A glutamate stands out on one strand of this arginine-rich site, near a loop with two consecutive prolines. The target is a bacterial SCP orthologue domain-containing protein from Actinomycetes, and the binder is a nanobody.

Target sequence: MPPRRRIPPEEGRAAVRDWEEHGESLDRSTLATAVRYALEELATRHPGRSVEVRVPPFGAAQAIEGPRHTRGTPPNVVETDAQTWLALVTGRVAWTDAQASGQVRDSGIRADLGGCLPLR

Starting nanobody: QVQLVESGGALVQPGGSLRLSCAASGFTFSYYANSWYRQAPGKEREWVAAIGSGFGYTSYEDSVKGRFTISRDDARNTVYLQMNSLKPEDTAVYYCAREIFENFDYETYWGQGTQVTVSS

Backbone model:
């Protein structure tokens, strides 16, 4: 089961809409809410612990069914920044394009979010 | 539980360079990020840069990209901010922070701050 949610869905959706309108000019508190909401959505829609998605400094989530990993050194990791993360989840950037451009950094055989994004 | 101590703040001339250090005490087993923030007089604290514990994915606020570099030395449990081409608008108290991520819970630990002044 995924961890318990912390962000009310209406609040999270509003923050993502605010990001869609303002992009890089969005205030940091709203940006953090949008990032964290999207991580919670990923973990809810694709429950599991085989991949850790990291968006420093705002948050991280484990998702996607597969072999479990202990905390500390998961073998399947995706790291990216907030703008890229939100672009991926809203469909503005395709996963394969973000990989090819270096906007995401990934390690592990199963560190592939292509089948899970966007989160519409 | 985690304590952070910044050092290296100084008075420098425009165009100069300065390296800040953030020594952390205590171990963090969960994924975490280290960030630098800054607060100029009369302004809100603003985020500057972050580095993740795993891959060490780095991200930067737009106004410092290309001038500042965040790095870490895991053996010394220390994070650095190399600041080049300093401008008067970089004048601020610089804080390091550690963001710890656990099942959608986010805790932030702060240092005491170190003053950077850029002035002719």
């Amino acid at each position: 089961m995924p961890p318990r949610r912390r962000i009310p869905p209406e609040e999270g959706r509003a923050a993502v809409r605010d990001w869609e309108e303002h992009g890089e000019s969005l205030d940091r508190s709203t940006l953090a809410t949008a990032v964290r909401y999207a991580l919670e959505e990923l973990a809810t829609r694709h429950p599991g612990r085989s991949v850790e998605v990291r968006v420093p400094p705002f948050g991280a989530a484990q998702a996607i069914e597969g072999p479990r990993h202990t905390r500390g050194t998961p073998p399947n990791v995706v790291e990216t920044d907030a703008q890229t993360w939100l672009a991926l989840v809203t469909g503005r950037v395709a996963w394969t394009d973000a990989q090819a451009s270096g906007q995401v950094r990934d390690s592990g055989i199963r560190a592939d979010l292509g089948g899970c994004l966007p989160l519409r | 539980q985690v304590q952070l101590v910044e050092s290296g703040g100084a008075l420098v001339q425009p165009g100069g360079s300065l390296r800040l250090s953030c020594a952390a005490s205590g171990f963090t087993f969960s994924y975490y990020a280290n960030s630098w923030y800054r607060q100029a007089p009369g302004k809100e604290r603003e985020w500057v840069a972050a580095i993740g514990s795993g891959f060490g994915y780095t991200s930067y606020e737009d106004s410092v990209k290309g001038r500042f570099t965040i790095s870490r030395d895991d053996a010394r449990n220390t994070v650095y901010l190399q600041m080049n081409s300093l401008k008067p608008e970089d004048t601020a108290v610089y804080y390091c922070a550690r963001e710890i991520f656990e099942n959608f819970d986010y805790e932030t630990y702060w240092g005491q701050g170190t003053q950077v002044t850029v002035s002719s």

Numbering runs sequentially along each chain, not by an antibody scheme. All structures and outcomes here are computed predictions, and none is a measurement.

At the start, the nanobody's CDR2 loop meets that glutamate, target Glu79. CDR1 covers target Arg54, Pro56, Pro57 and Ala60, while CDR3 reaches the target's N-terminal loop and the helix bearing Arg36.

## Mutant 1: Tyr106Ser

I'd call Tyr106Ser a heavy loser for predicted binding. The CDR3 tyrosine rests against target Arg36 and Gly59, and with serine the nanobody cannot be placed reliably. Aromatic rings lie well against arginine, and serine is probably too small to substitute. Tyrosine stays.

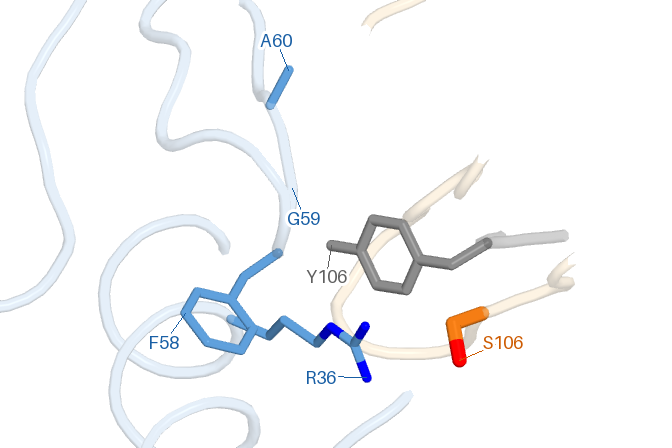
Tyr106Ser laid onto the earlier design's pose near target Arg36 and Gly59, with the old side chain gray, the new one orange and target residues blue. Each close-up shows one of several predicted models, with close polar atoms joined by dashes; the text goes by what most predictions agree on, which may be fewer bonds.

## Mutant 2: Tyr31Trp

With Tyr31Trp, predicted affinity improves. The CDR1 tyrosine contacts target Arg54 and Ala60, whereas tryptophan only grazes Arg54. The benefit may be indirect: neighbouring binder Tyr32 gains contact with target Arg54 and Pro57, including a hydrogen bond to the proline's backbone, although binder Phe55 and Phe101 lose some packing. The mutation is carried forward.

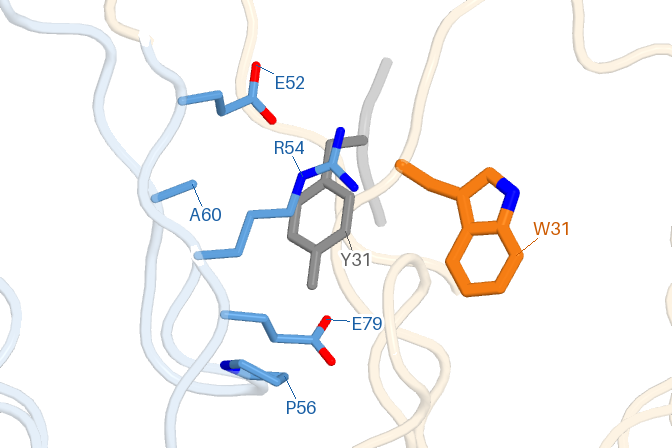
Tyr31Trp beside target Arg54, Pro56, Ala60 and Glu79.

## Mutant 3: Gly52Ser

Modelled engagement of the target by the Gly52Ser mutant wanes sharply. The CDR2 glycine just brushes target Pro56 and Glu79, and the mutant has no dependable binding arrangement. A side chain may fit poorly here in this particular design, but the contacts do not establish why. The mutation is dropped.

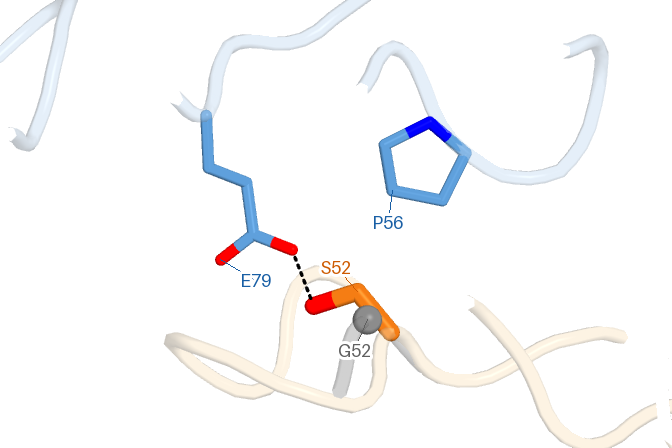
Gly52Ser beside target Pro56 and Glu79.

## Mutant 4: Tyr32Asn

Predicted binding strength for Tyr32Asn is lower than for the best design so far. The CDR1 tyrosine spans target Arg54 and Pro56 through Ala60, hydrogen-bonding to the Pro57 backbone. Asparagine, presumably too short, holds no lasting contact. The nanobody shifts, bringing its Trp31 onto the target but costing its Gly56 a backbone hydrogen bond to target Glu79. Tyrosine stays.

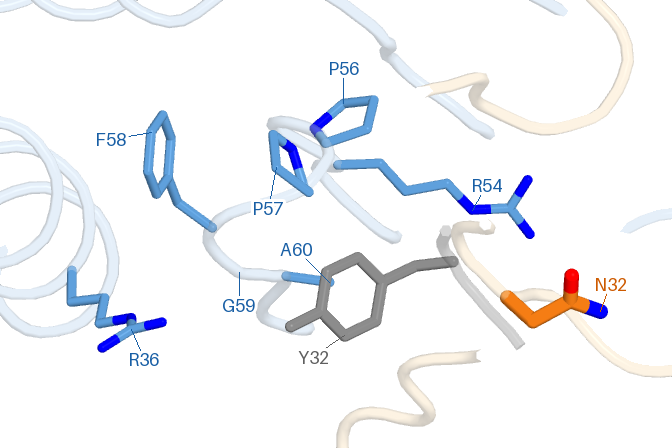
Tyr32Asn with target Arg54 and Pro56 through Ala60.

## Mutant 5: Tyr57Arg and Asp105Pro

Introduce Tyr57Arg with Asp105Pro and you get a steep decline in predicted binding. In CDR2, arginine forms a salt bridge with target Asp81 but gives up tyrosine's packing against target Glu79 and Arg105 and its hydrogen bonds to the target backbone. In CDR3, proline touches target Arg6 but cannot replace aspartate's salt bridge to it. Either loss could be responsible, and neither mutation is kept.

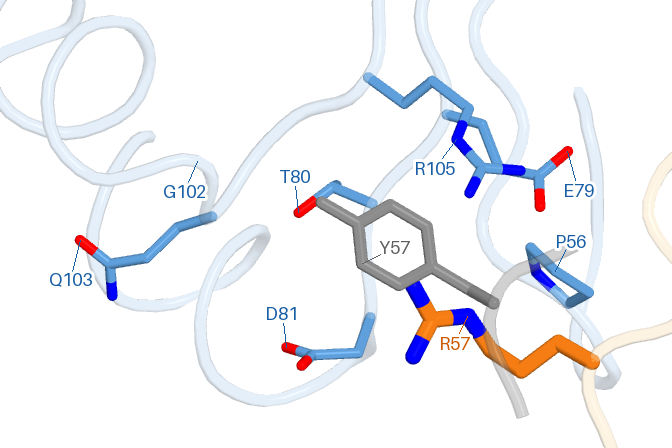
Tyr57Arg with target Glu79, Thr80, Asp81 and Arg105.

## Mutant 6: Ala33Val and Tyr57Ile

I'd call Ala33Val with Tyr57Ile a winner for predicted binding. In CDR1, valine keeps alanine's contacts with target Pro56 and Pro57. Isoleucine retains target Glu79 and Thr80 and adds Pro56, while losing Arg105 and tyrosine's hydrogen bonds. Both branched, nonpolar side chains plausibly suit the proline rings.

The nanobody also moves: its Trp31 settles onto target Arg54, Pro56 and Ala60, while its Tyr32 releases target Arg54 and Pro57. Both mutations are carried forward, and the credit cannot be divided.

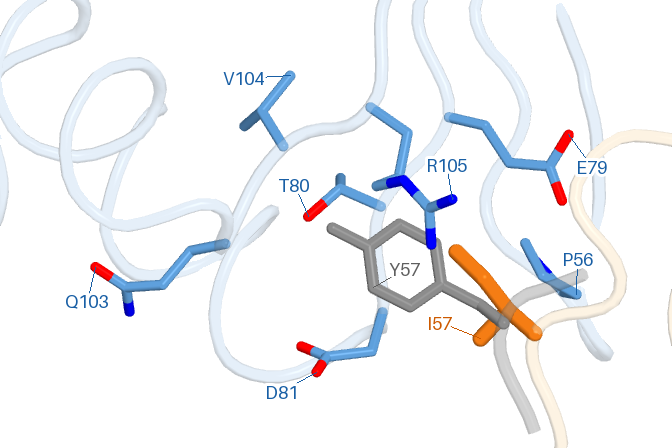
Tyr57Ile with target Pro56, Glu79, Thr80 and Arg105.

## Mutant 7: Gly54Leu and Asn103Glu

With Gly54Leu and Asn103Glu, predicted affinity worsens greatly. The CDR2 glycine skims target Arg54 and Glu79, and the CDR3 asparagine lies against target Pro3. No convincing complex emerges afterwards. Leucine may crowd the loop, or the new charge may be unwelcome. Both mutations are discarded.

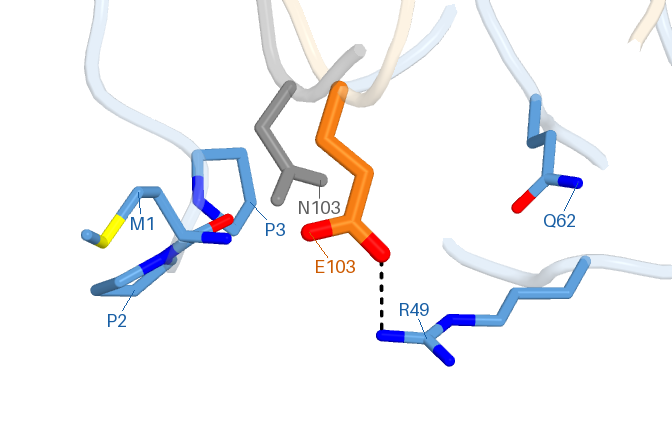
Asn103Glu near target Pro3, Arg49 and Gln62.

## Mutant 8: Ile57Tyr and Tyr106Ser

Under Ile57Tyr with Tyr106Ser, modelled engagement falls steeply. The restored CDR2 tyrosine touches target Pro56 and Pro57 but lacks isoleucine's contacts with target Glu79 and Thr80. In CDR3, serine loses both packing and a hydrogen bond to target Arg36. Since Tyr106Ser is also damaging alone, it is the likelier cause. Neither is kept.

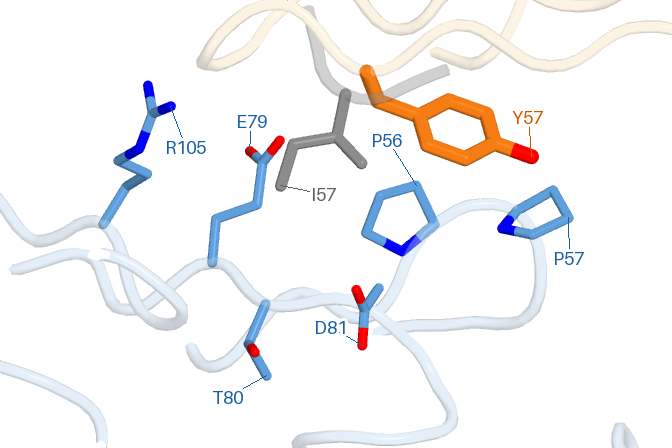
Ile57Tyr with target Pro56, Pro57, Glu79 and Thr80.

## Mutant 9: Asn34Asp and Gly52Ser

Computed binding strength for Asn34Asp with Gly52Ser is higher than for the best design so far. Position 34, in CDR1, has no persistent target contact before or after. Binder Ser52, replacing a glycine that by now has none either, meets target Pro56 and hydrogen-bonds to target Glu79. Binder Trp31 gains a hydrogen bond to the same glutamate.

A hydroxyl and an indole NH are natural donors for a carboxylate. Yet Gly52Ser alone fares badly in mutant 3, so its fit probably depends on the intervening changes, on Asn34Asp, or on both. The pair is carried forward.

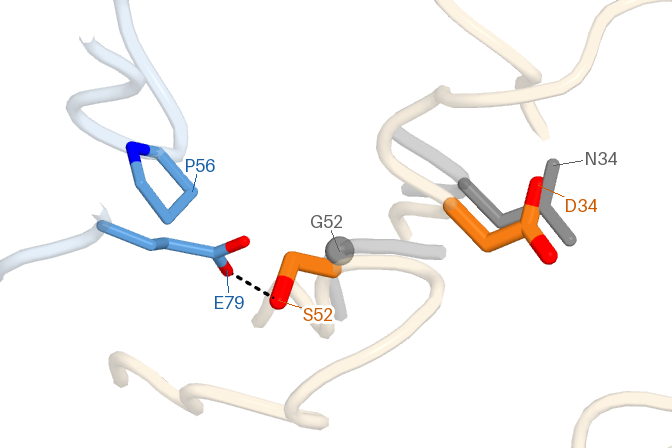
Gly52Ser and Asn34Asp with target Pro56 and Glu79.

## Mutant 10: Tyr106Glu

Introduce Tyr106Glu and you get a decline in predicted binding. Tyrosine lies against target Arg36, whereas glutamate makes only glancing contact with target Arg36 and Phe58. Opposite charges do not guarantee a salt bridge, and this arginine appears better served by a ring. Tyrosine stays.

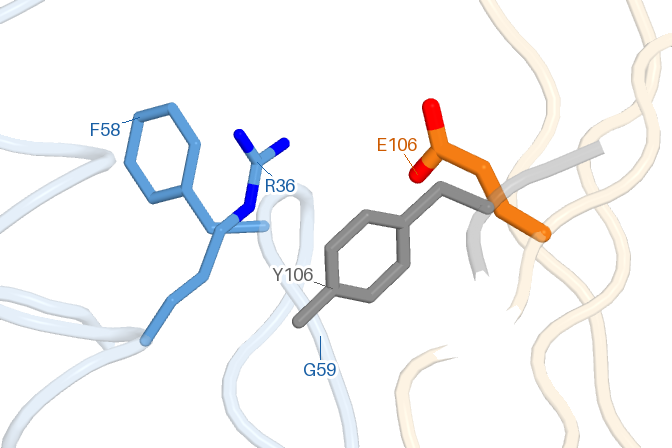
Tyr106Glu with target Arg36, Phe58 and Gly59.

## Mutant 11: Ala50Asn and Ile100Glu

I'd call Ala50Asn with Ile100Glu neutral for predicted binding. In CDR2, asparagine touches target Pro57 as alanine does, and CDR3 position 100 has no stable target contact either way. Binder Phe104 picks up target Arg4 and Ala43 without evident benefit. Neither mutation is adopted.

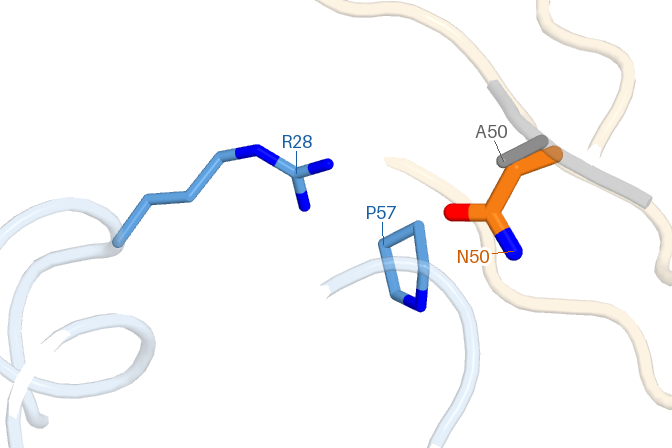
Ala50Asn with target Arg28 and Pro57.

## Mutant 12: Phe29Ser and Ile100Glu

With Phe29Ser and Ile100Glu, predicted affinity is roughly maintained. Neither the CDR1 nor the CDR3 position engages the target before or after, which probably explains the tolerance. Binder Phe104 again gains target Arg4 and Ala43. The best design so far stands.

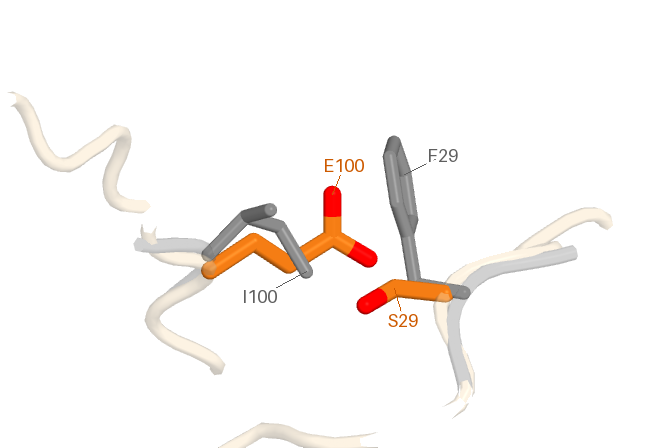
Phe29Ser and Ile100Glu, with no target residue close enough to draw.

## Mutant 13: Ser59Arg and Asn103Ser

Modelled engagement by the mutant bearing Ser59Arg and Asn103Ser wanes sharply. Beforehand, the CDR2 serine grazes target Pro57 and the CDR3 asparagine contacts target Pro3. Afterwards, the nanobody's placement is uncertain. A bulky cation may suit this arginine-rich surface poorly, or the asparagine may be missed. Both are dropped.

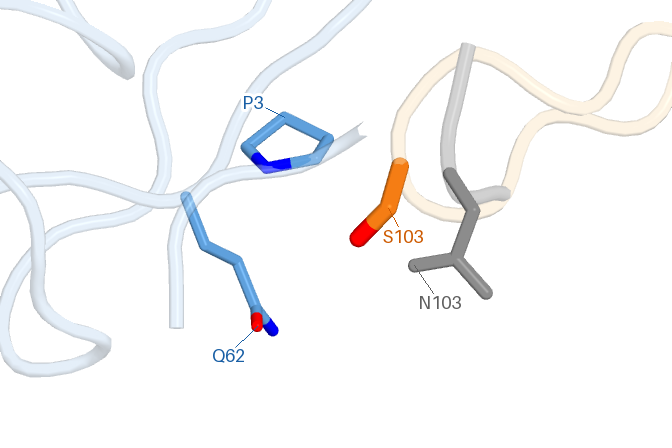
Asn103Ser with target Pro3 and Gln62.

## Mutant 14: Trp31Val

Predicted binding strength for Trp31Val is far lower than for the best design so far. The tryptophan now covers target Arg54, Pro56, Ala60 and Glu79 and hydrogen-bonds to the glutamate. Valine has neither that breadth nor a side-chain donor, which likely explains why no reliable complex is found. Tryptophan stays.

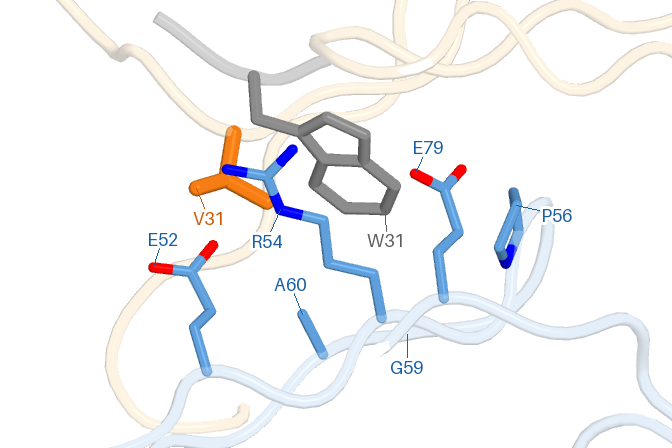
Trp31Val with target Arg54, Pro56, Ala60 and Glu79.

## Mutant 15: Ser53Ile and Phe55Leu

Introduce Ser53Ile and Phe55Leu, both in CDR2, and you get a large decline in predicted binding. Position 53 only brushes target Glu79 in either form. Leucine keeps phenylalanine's contacts with target Glu79 and Arg105 but loses Asp106, and binder Trp31 stops packing against the glutamate. A flat ring may cover these strands better, though isoleucine's bulk could also contribute. Neither is kept.

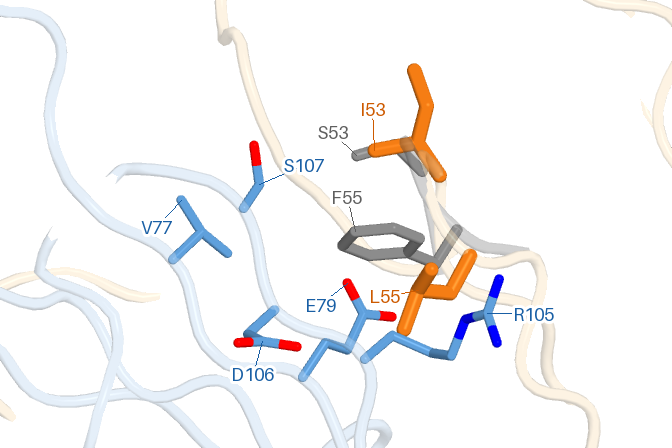
Phe55Leu and Ser53Ile with target Glu79, Arg105 and Asp106.

## Mutant 16: Glu107Asp

I'd call Glu107Asp neutral for predicted binding. This CDR3 side chain shortens but keeps its charge, and neither version holds onto the target, so little change is expected. Glutamate stays.

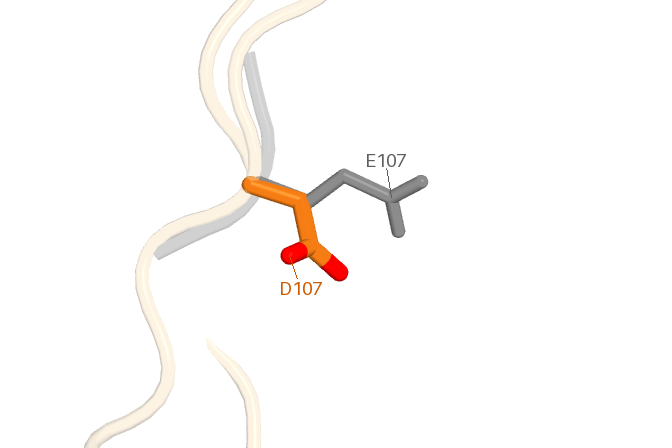
Glu107Asp, with no target residue close enough to draw.

## What this target wants

The best design overall is mutant 9, which carries Tyr31Trp, Ala33Val, Asn34Asp, Gly52Ser and Tyr57Ile. Its interface is modelled with confidence, and its predicted binding is far better than the starting nanobody's.

Final sequence: QVQLVESGGALVQPGGSLRLSCAASGFTFSWYVDSWYRQAPGKEREWVAAISSGFGITSYEDSVKGRFTISRDDARNTVYLQMNSLKPEDTAVYYCAREIFENFDYETYWGQGTQVTVSS

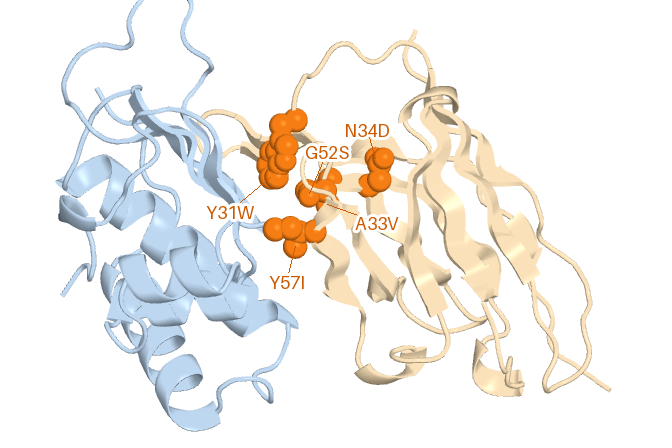
The whole final complex, with the target pale blue, the binder pale orange and side chains that differ from the start as orange spheres.

The predictions favor hydrogen-bond donors around target Glu79: a broad tryptophan at binder position 31 and, in the final design's context, serine at 52. Against the target's Pro56 and Pro57 loop they favor compact nonpolar side chains, with binder Val33 and Ile57 supported as a pair.

They also favor aromatic rings against arginines, most clearly binder Tyr106 on target Arg36 and probably binder Phe55 on target Arg105. Binder Asn103 on target Pro3 and the salt bridge from binder Asp105 to target Arg6 look worth keeping, though that evidence comes only from double mutants.

The predictions argue against shrinking the interface aromatics or trading their packing for a charge, and more tentatively against adding bulk at binder positions 53, 54 and 59. The mutations tried away from the interface, at binder positions 29, 100 and 107, appear tolerated but bring no predicted gain.